Q: The target is a Vibrio adenylosuccinate synthetase: GIGSGLPALRPERVIAVAKSFSSSVGTGTLVTAMEEQDNFRESSNEYGATTGRPRDMGYFDAVATRNGVELQAATEIALTKIDCLTGMKDLRICVAYDGEHSENPIWPQTADLQPIYEKMQGWDEDITGCRTFESLPQGAKEYIERIEALMGVPIKMVSVGPEREQMIIRD

The starting minibinder is: QDEEEEDLIISILQPLQQYDDDGDEEKLIEDLEEALEESDFEDVEIEIPVPDLDDDEFFNLRIRFRDSNGEPFPTIRFLFL

Folding the sequences together gives this model.
């Protein structure tokens, strides 16, 4: 863990790297699993890097992600692959769970939990050329800002593609 | 914000954002070492304290830096959520 007890020391930066949606090569146990995944999986190229197997696809899970932020004492977030969400008609953020252990989820066991979603406006504009937060479409800004509010730490970096120049720094 | 530190963070994030839960840790380390060769920091050490991603929801990457005199530099920790 992060260990500084000295008040004069510069605080350690703990950067949580999170995709702007959920995906996994597991057995399809995502609480936020999408009902229809194939088109999004293909457009986002979410296939296993080693095996080539299709990944399970889901909406962003703020419950699971906030838990990770808190357990690991993250101080900021780098939110990635925002560009993959362009054009998504049913963009959602999972903000809570309903079901047994919904207040204290037992990770990774989530079989009986049901997601509670907030619907998001989304955007259709190509954002891969954006270099500042201010240049992002309103729907992308709202998506990022809502996640930031749910996480309780700043999203200092936003990625709109795989290149260095596509990492947007916020301050 | 230190422009040098910011550039280092971007160099680390670029390969990290391509890494998935079924990713090749050996390849990731190679990509990170290559990216860090171009940095102004010297004596960079990469530590991966959680080696088995199949059993954990959290992947931790701790990067320790030392200046050219071998003095410790503040740690930056990356975790994969």
């Amino acid at each position: 863990g992060i260990g500084s007890g000295l008040p004069a020391l510069r605080p350690e930066r703990v950067i949580a790297v999170a995709k702007s949606f959920s995906s996994s090569v597991g057995t399809g146990t995502l609480v936020t699993a999408m009902e229809e995944q194939d088109n999004f999986r293909e457009s986002s190229n979410e296939y296993g890097a080693t095996t080539g197997r299709p990944r399970d696809m889901g909406y962003f899970d703020a419950v699971a992600t906030r838990n990770g932020v808190e357990l690991q004492a993250a101080t900021e977030i780098a939110l990635t692959k925002i560009d993959c969400l362009t054009g998504m008609k049913d963009l959602r953020i999972c903000v809570a769970y309903d079901g047994e252990h919904s207040e204290n989820p037992i990770w990774p066991q989530t079989a009986d939990l049901q997601p509670i979603y907030e619907k998001m406006q989304g955007w259709d504009e190509d954002i891969t050329g954006c270099r500042t937060f201010e240049s992002l479409p309103q729907g992308a800004k709202e998506y990022i800002e809502r996640i930031e509010a749910l996480m309780g730490v700043p999203i200092k970096m936003v990625s709109v593609g795989p290149e260095r120049e596509q990492m947007i720094i916020r301050d | 914000q230190d422009e040098e530190e910011e550039d280092l963070i971007i160099s680390i994030l670029q390969p990290l954002q391509q890494y998935d839960d079924d990713g090749d840790e050996e390849k990731l380390i190679e990509d990170l070492e290559e990216a860090l060769e171009e940095s102004d920091f010297e004596d960079v050490e990469i530590e991966i304290p959680v080696p088995d991603l199949d059993d954990d929801e959290f992947f931790n990457l701790r990067i320790r830096f030392r200046d050219s005199n071998g003095e410790p530099f503040p740690t930056i920790r990356f975790l994969f959520l």

All structures and binding changes here are computed predictions, not observations.

Which binds more tightly, the starting binder or a variant with Gln1 to Arg, Ile10 to Thr and Asp22 to Asn?

A: The starting binder is predicted to, so it remains the parent sequence. Its loop residue Asp22 forms a salt bridge with target Arg55 and a hydrogen bond to the Ala49 backbone; neutral Asn loses both. In helix 1, Thr10 gives up target Ile169, while Arg1, at the start of the chain, brings positive charge near target Arg10. Any of these could contribute.

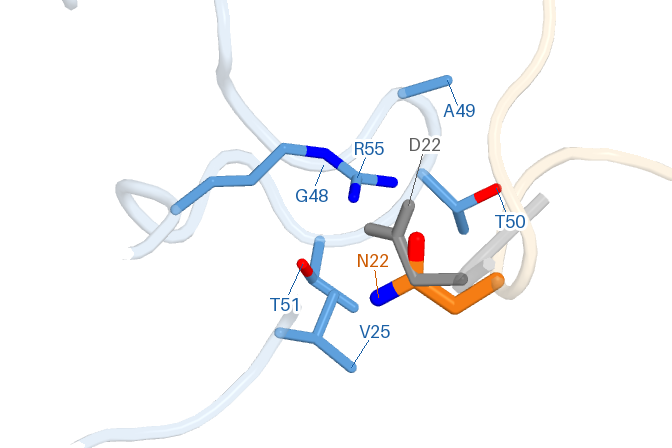
Asp22 to Asn near target Ala49 and Arg55, with the old side chain gray, the new one orange and target residues blue. Throughout, dashed lines are the polar contacts of just the one model drawn; only those that persist from model to model count as bonds in the text.

Q: Is the binder improved by Glu25 to Val, Leu53 to Ile and Phe80 to Leu?

A: It appears so in the model, and this becomes the parent sequence. The contacts don't explain why: positions 25 and 53 make no lasting contact with the target, and Leu80, in strand 3, only grazes target Val17, which Phe rests against.

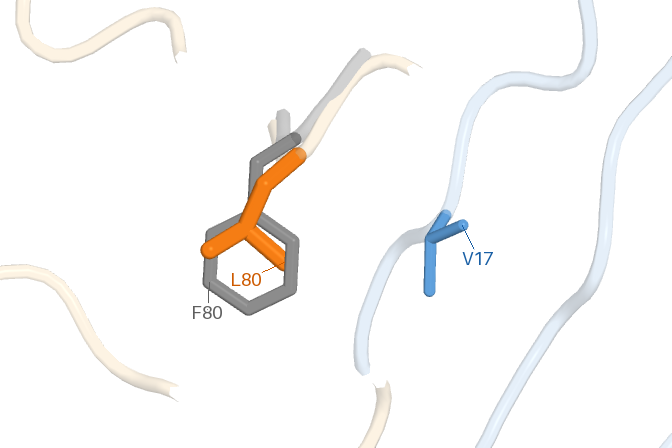
Phe80 to Leu beside target Val17.

Q: Do Ser11 to Leu, Glu71 to Asp and Phe73 to Met improve or worsen binding?

A: They worsen predicted binding greatly, leaving no reliable placement on the target. Leu cannot make the hydrogen bond from Ser11, in helix 1, to target Arg164. In the parent sequence, loop residue Phe73 also lies against target Arg10, while Glu71 just brushes target Pro7. No single cause can be identified.

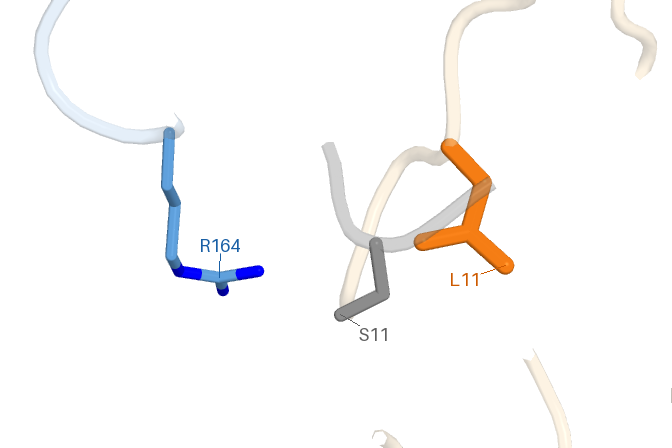
Ser11 to Leu, overlaid on the parent sequence's pose, near target Arg164.

Q: Compare a variant carrying Gln18 to Tyr, Asp22 to Ser and Ile76 to Asp with the parent sequence: which binds more tightly?

A: Neither; they are predicted to be about equal, so the parent sequence stays. The binder shifts, and Tyr18 in helix 1 meets target Lys81 and Pro162, while Ser22 loses the bridge to target Arg55. In strand 3, Asp76 trades target Ile15 for a backbone hydrogen bond with Arg13, near the like-charged Glu12. Gains and losses may cancel.

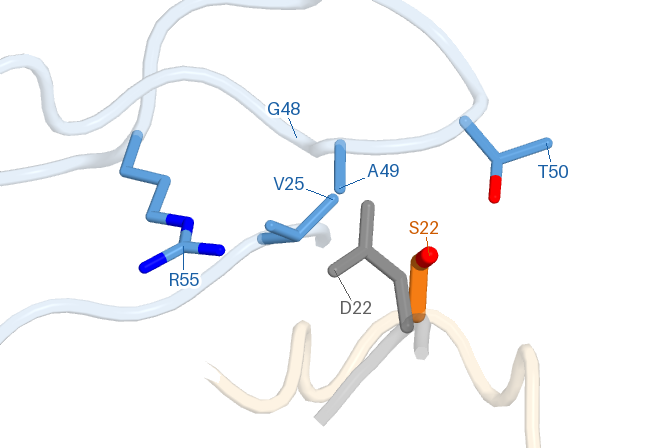
Asp22 to Ser near target Val25 and Arg55.

Q: Is the binder improved by Asp40 to Gly and Asn60 to Asp?

A: The prediction says so, and both are carried forward. Neither Gly40, in a loop, nor Asp60, in strand 2, steadily touches the target, so the benefit may be indirect. Elsewhere, binder Gln14 gains contact with target Glu163 and binder Phe78 with target Val17, while Ile76 eases off target Ile15.

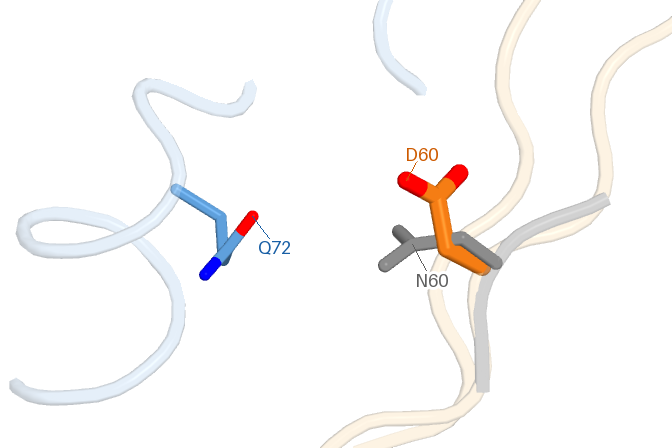
Asn60 to Asp near target Gln72.

Q: Can you tell me whether Asp7 to Gln, Gln14 to Lys and Asp21 to Leu help or hurt?

A: Neither; they look neutral in the model and are not kept. Lys14, in helix 1, adds hydrogen bonds to target Ser159 and the backbone of the following loop. That may offset the salt bridges lost between Asp7 and target Arg164, and between Asp21 and target Arg55.

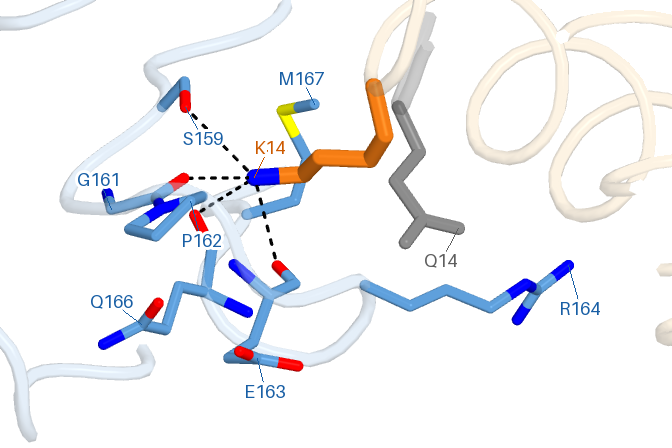
Gln14 to Lys among target Ser159, Gly161, Glu163 and Gln166.

Q: Which binds more tightly, the parent sequence or a variant with Ile9 to Thr, Gln18 to Leu and Phe78 to Trp?

A: The parent sequence, by a wide predicted margin; the variant finds no dependable binding position. Binder Ile9 normally covers target Ile15 and Met157, and Phe78 covers target Ile15 and Val17, whereas Gln18 hardly touches the target. Polar Thr or bulky Trp may fit that hydrophobic patch poorly.

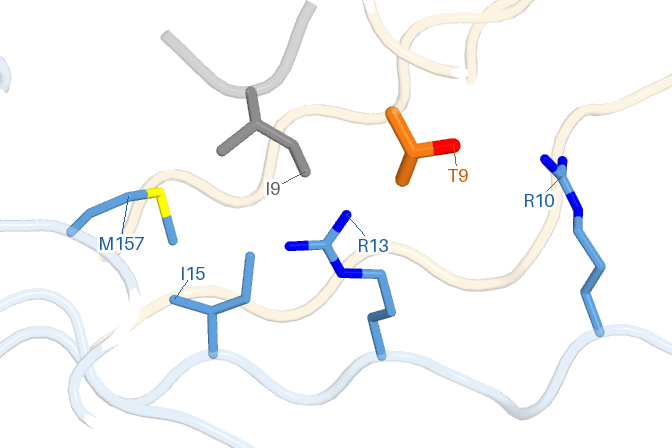
Ile9 to Thr, overlaid on the parent sequence's pose, near target Ile15 and Met157.

Q: Is the binder improved by Glu57 to Lys, Phe58 to Gln and Phe78 to Gln?

A: It appears not; predicted binding is far worse, with no trustworthy bound structure. Glu57 has no steady contact to lose, but its loop neighbour Phe58 sits against target Gly68, Leu71 and Gln72. Making both Phe58 and Phe78 polar plausibly removes too much hydrophobic surface.

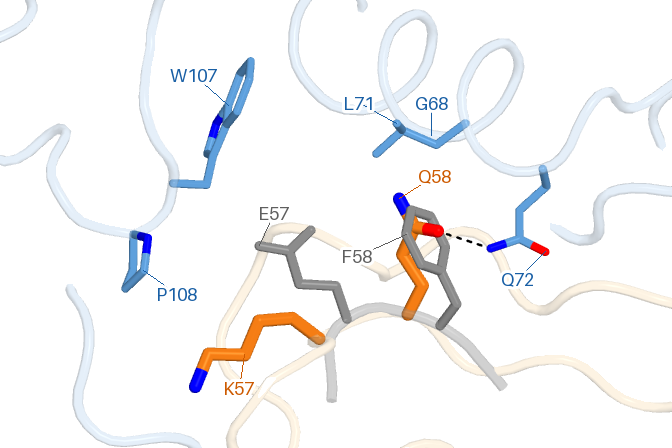
Phe58 to Gln and Glu57 to Lys, with target Leu71, Gln72 and Trp107.

Q: Do Asp7 to Gln, Leu13 to Ile and Phe58 to Val improve or worsen binding?

A: Neither; modelled binding is about level, and the parent sequence stands. In helix 1, Ile13 keeps target Met167 but loses Val17, Ala78 and Met157. Val58 keeps only target Gln72, and Gln7 hydrogen-bonds to target Arg164 in place of a salt bridge. The contacts don't explain why these losses are tolerated.

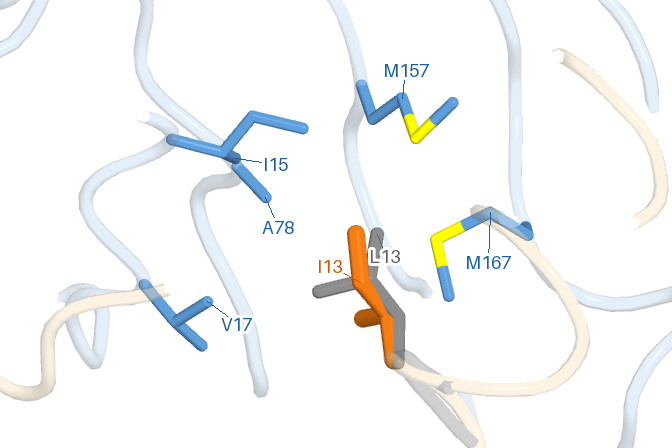
Leu13 to Ile near target Val17, Ala78, Met157 and Met167.

Q: Compare the Ser11 to Asp, Ile76 to Phe variant with the parent sequence: which binds better?

A: The parent sequence is expected to. Asp11 turns a hydrogen bond with target Arg164 into a salt bridge, and Phe76 leans on target Arg13. However, binder Gln17 loses its bond to the target Gly161 backbone, and Phe58 and Pro74 lose target Leu71 and Arg10 respectively, perhaps outweighing the gains.

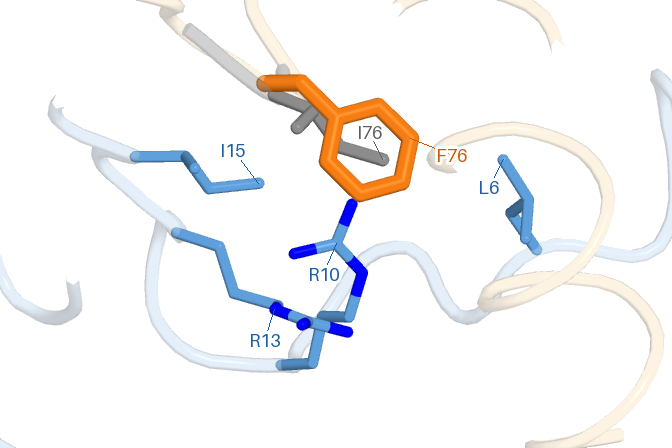
Ile76 to Phe near target Arg13 and Ile15.

Q: Is the binder improved by Gln14 to Trp, Leu16 to Met and Phe73 to Glu?

A: It appears not; computed binding falls sharply, and the variant cannot be placed with confidence. Trp may be too large where Gln14 meets target Glu163 and Arg164. Binder Leu16 and Phe73 only skim target Val17 and Arg10 in the parent sequence, so their contacts offer little explanation.

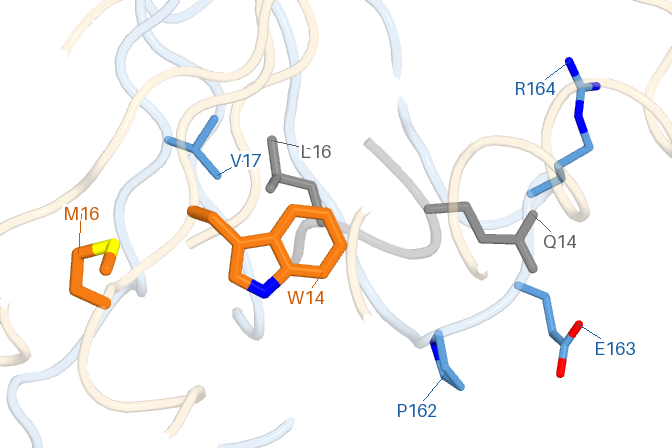
Gln14 to Trp and Leu16 to Met, overlaid on the parent sequence's pose, near target Val17, Glu163 and Arg164.

Q: Do Ser39 to Pro, Pro74 to Tyr and Leu79 to Phe strengthen or weaken binding?

A: They are predicted to weaken it, even though Phe79 in strand 3 adds contacts with target Ile15, Ala16 and Ala74. Tyr74 loosens the loop's contact with target Arg10, and binder Phe78 loses target Val17. Pro39 may also disturb helix 2, since proline lacks a backbone hydrogen-bond donor.

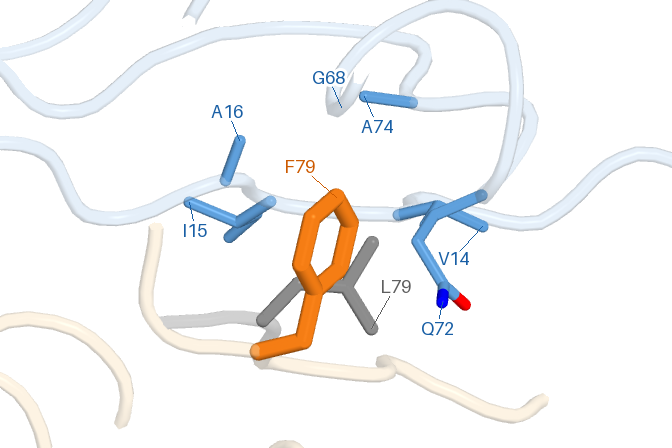
Leu79 to Phe among target Val14, Ala16, Gln72 and Ala74.

Q: Which binds more tightly, the parent sequence or a variant with Glu5 to Ala, Glu6 to Asp and Asp21 to Leu?

A: The variant is predicted to, and it becomes the parent sequence. In helix 1, Ala5 gives up salt bridges to target Arg10 and Arg13, but Asp6 picks up Arg13 and adds Met157. Binder Ile9 and Ile10 gain target Arg13 and Met157 respectively. A better-seated helix may outweigh the loop's losses, including Asp21's bridge to target Arg55.

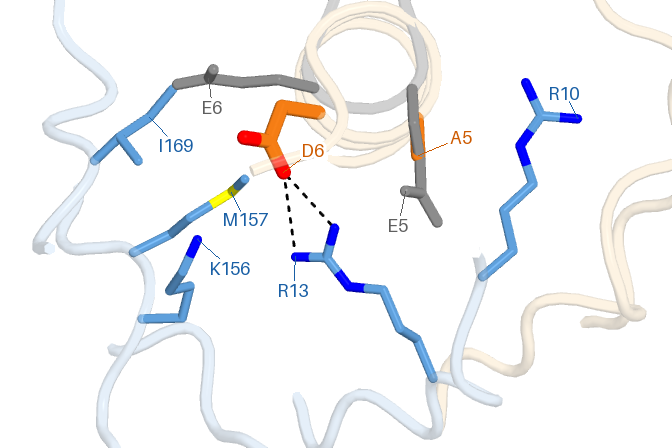
Glu6 to Asp and Glu5 to Ala near target Arg10, Arg13 and Met157.

Q: Is this binder improved by Asp7 to Gln, Ile9 to Val and Glu26 to Asp?

A: It appears not; predicted binding hardly changes, and none is kept. Val9 loses target Arg13 but still covers Ile15 and Met157, and Gln7 hydrogen-bonds to target Arg164, which may suffice. Position 26, in helix 2, makes no stable target contact either way.

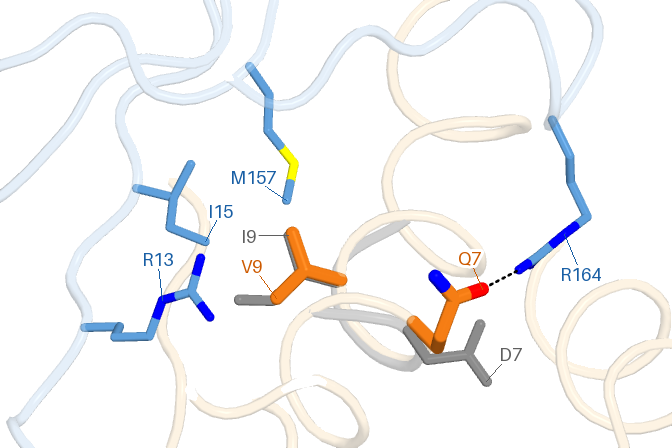
Ile9 to Val and Asp7 to Gln near target Ile15, Met157 and Arg164.

Q: Can you tell me whether Ser11 to Asp, Gln17 to Arg and Ile76 to Phe improve or worsen binding?

A: They worsen it greatly in the model. Arg17 preserves Gln's hydrogen bonds to target Ser159 and Gly161, while Asp11 and Phe76 again meet target Arg164 and Arg13. The cost may lie elsewhere along helix 1: Asp7 loses its bridge to target Arg164, Ile9 loses target Arg13, and Leu13 loses target Met157.

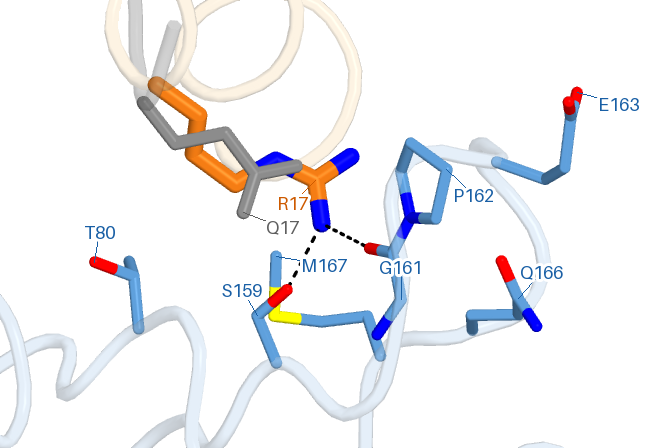
Gln17 to Arg near target Thr80, Ser159 and Gly161.

Q: Compare the Asp6 to Glu, Ile76 to Phe variant with the parent sequence: which holds more tightly?

A: The parent sequence, by a large computed margin. Glu6 keeps target Ile169 but loses Arg13 and Met157, and binder Ile9 and Ile10 lose those same partners. The shorter acid may fit better, though Phe76, again against target Arg13, could also be responsible.

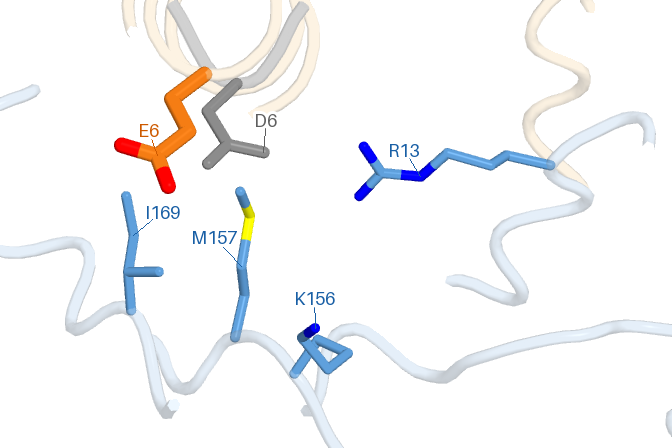
Asp6 to Glu near target Arg13, Met157 and Ile169.

Q: Is the binder improved by Gln14 to Lys, Gln17 to Arg and Pro74 to Arg?

A: It appears not; modelled binding worsens. Arg74 approaches target Arg10 and Arg13, where repulsion is likely. Arg17 keeps its position's hydrogen bonds, but Lys14 leaves target Arg164 and this time merely brushes Pro162.

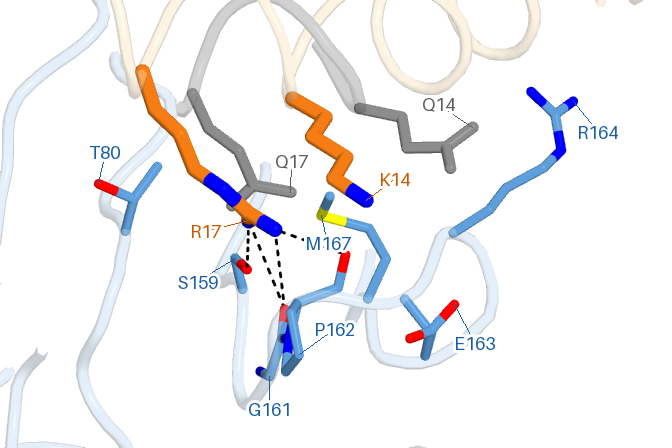
Gln17 to Arg and Gln14 to Lys near target Ser159, Pro162 and Arg164.

Q: Do Phe73 to Glu, Ile76 to Phe and Leu79 to Ala help or hurt?

A: They are predicted to hurt badly. Ala79 keeps the backbone pairing with target Ile15 and Val17 but no longer reaches Val14. Glu73 loses Phe's contact with target Arg10, binder Asp2 and Asp67 lose their salt bridges to the same arginine, and Phe76 again rests on target Arg13. Each could contribute.

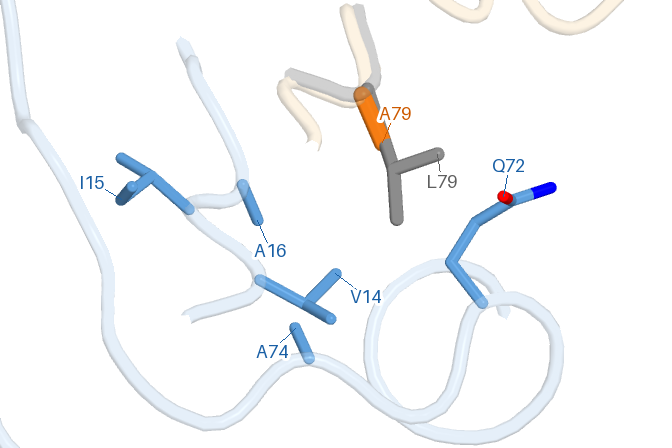
Leu79 to Ala near target Val14 and Gln72.

Q: Which design is best overall?

A: The one combining Glu5 to Ala, Glu6 to Asp, Asp21 to Leu, Glu25 to Val, Asp40 to Gly, Leu53 to Ile, Asn60 to Asp and Phe80 to Leu. It is predicted to bind far better than the start, with a confidently modelled interface: QDEEADDLIISILQPLQQYDLDGDVEKLIEDLEEALEESGFEDVEIEIPVPDIDDDEFFDLRIRFRDSNGEPFPTIRFLLL

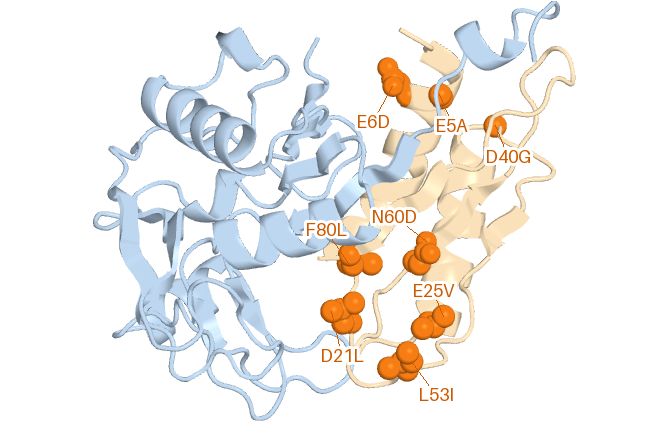
The final complex, with the target pale blue, the binder pale orange and side chains that differ from the start as orange spheres.

Q: What does this target want from a binder?

A: The predictions favor a strand, here binder Arg77 through Leu81, pairing with the backbone of target Arg13, Ile15 and Val17. They favor hydrophobic side chains alongside: binder Ile9, Ile10, Leu13, Phe78 and Leu79 cover target Val14, Ile15, Val17, Met157, Met167 and Ile169.

Around that patch, they favor acidic or polar partners for the target's arginines: binder Asp2 and Asp67 for Arg10, Asp6 for Arg13, Asp20 for Arg55, and Asp7 and Ser11 for Arg164. Binder Gln17 supplies hydrogen bonds to target Ser159 and Gly161. In the binder, Gln7, Val9 and Ile13 appear tolerated.

Because substitutions come in groups, individual blame is uncertain. Still, the predictions argue against Phe at binder position 76, replacing binder Ser11, Phe73, Phe78 or Leu79, placing polar residues over the hydrophobic patch, and bringing positive charge near target Arg10 and Arg13.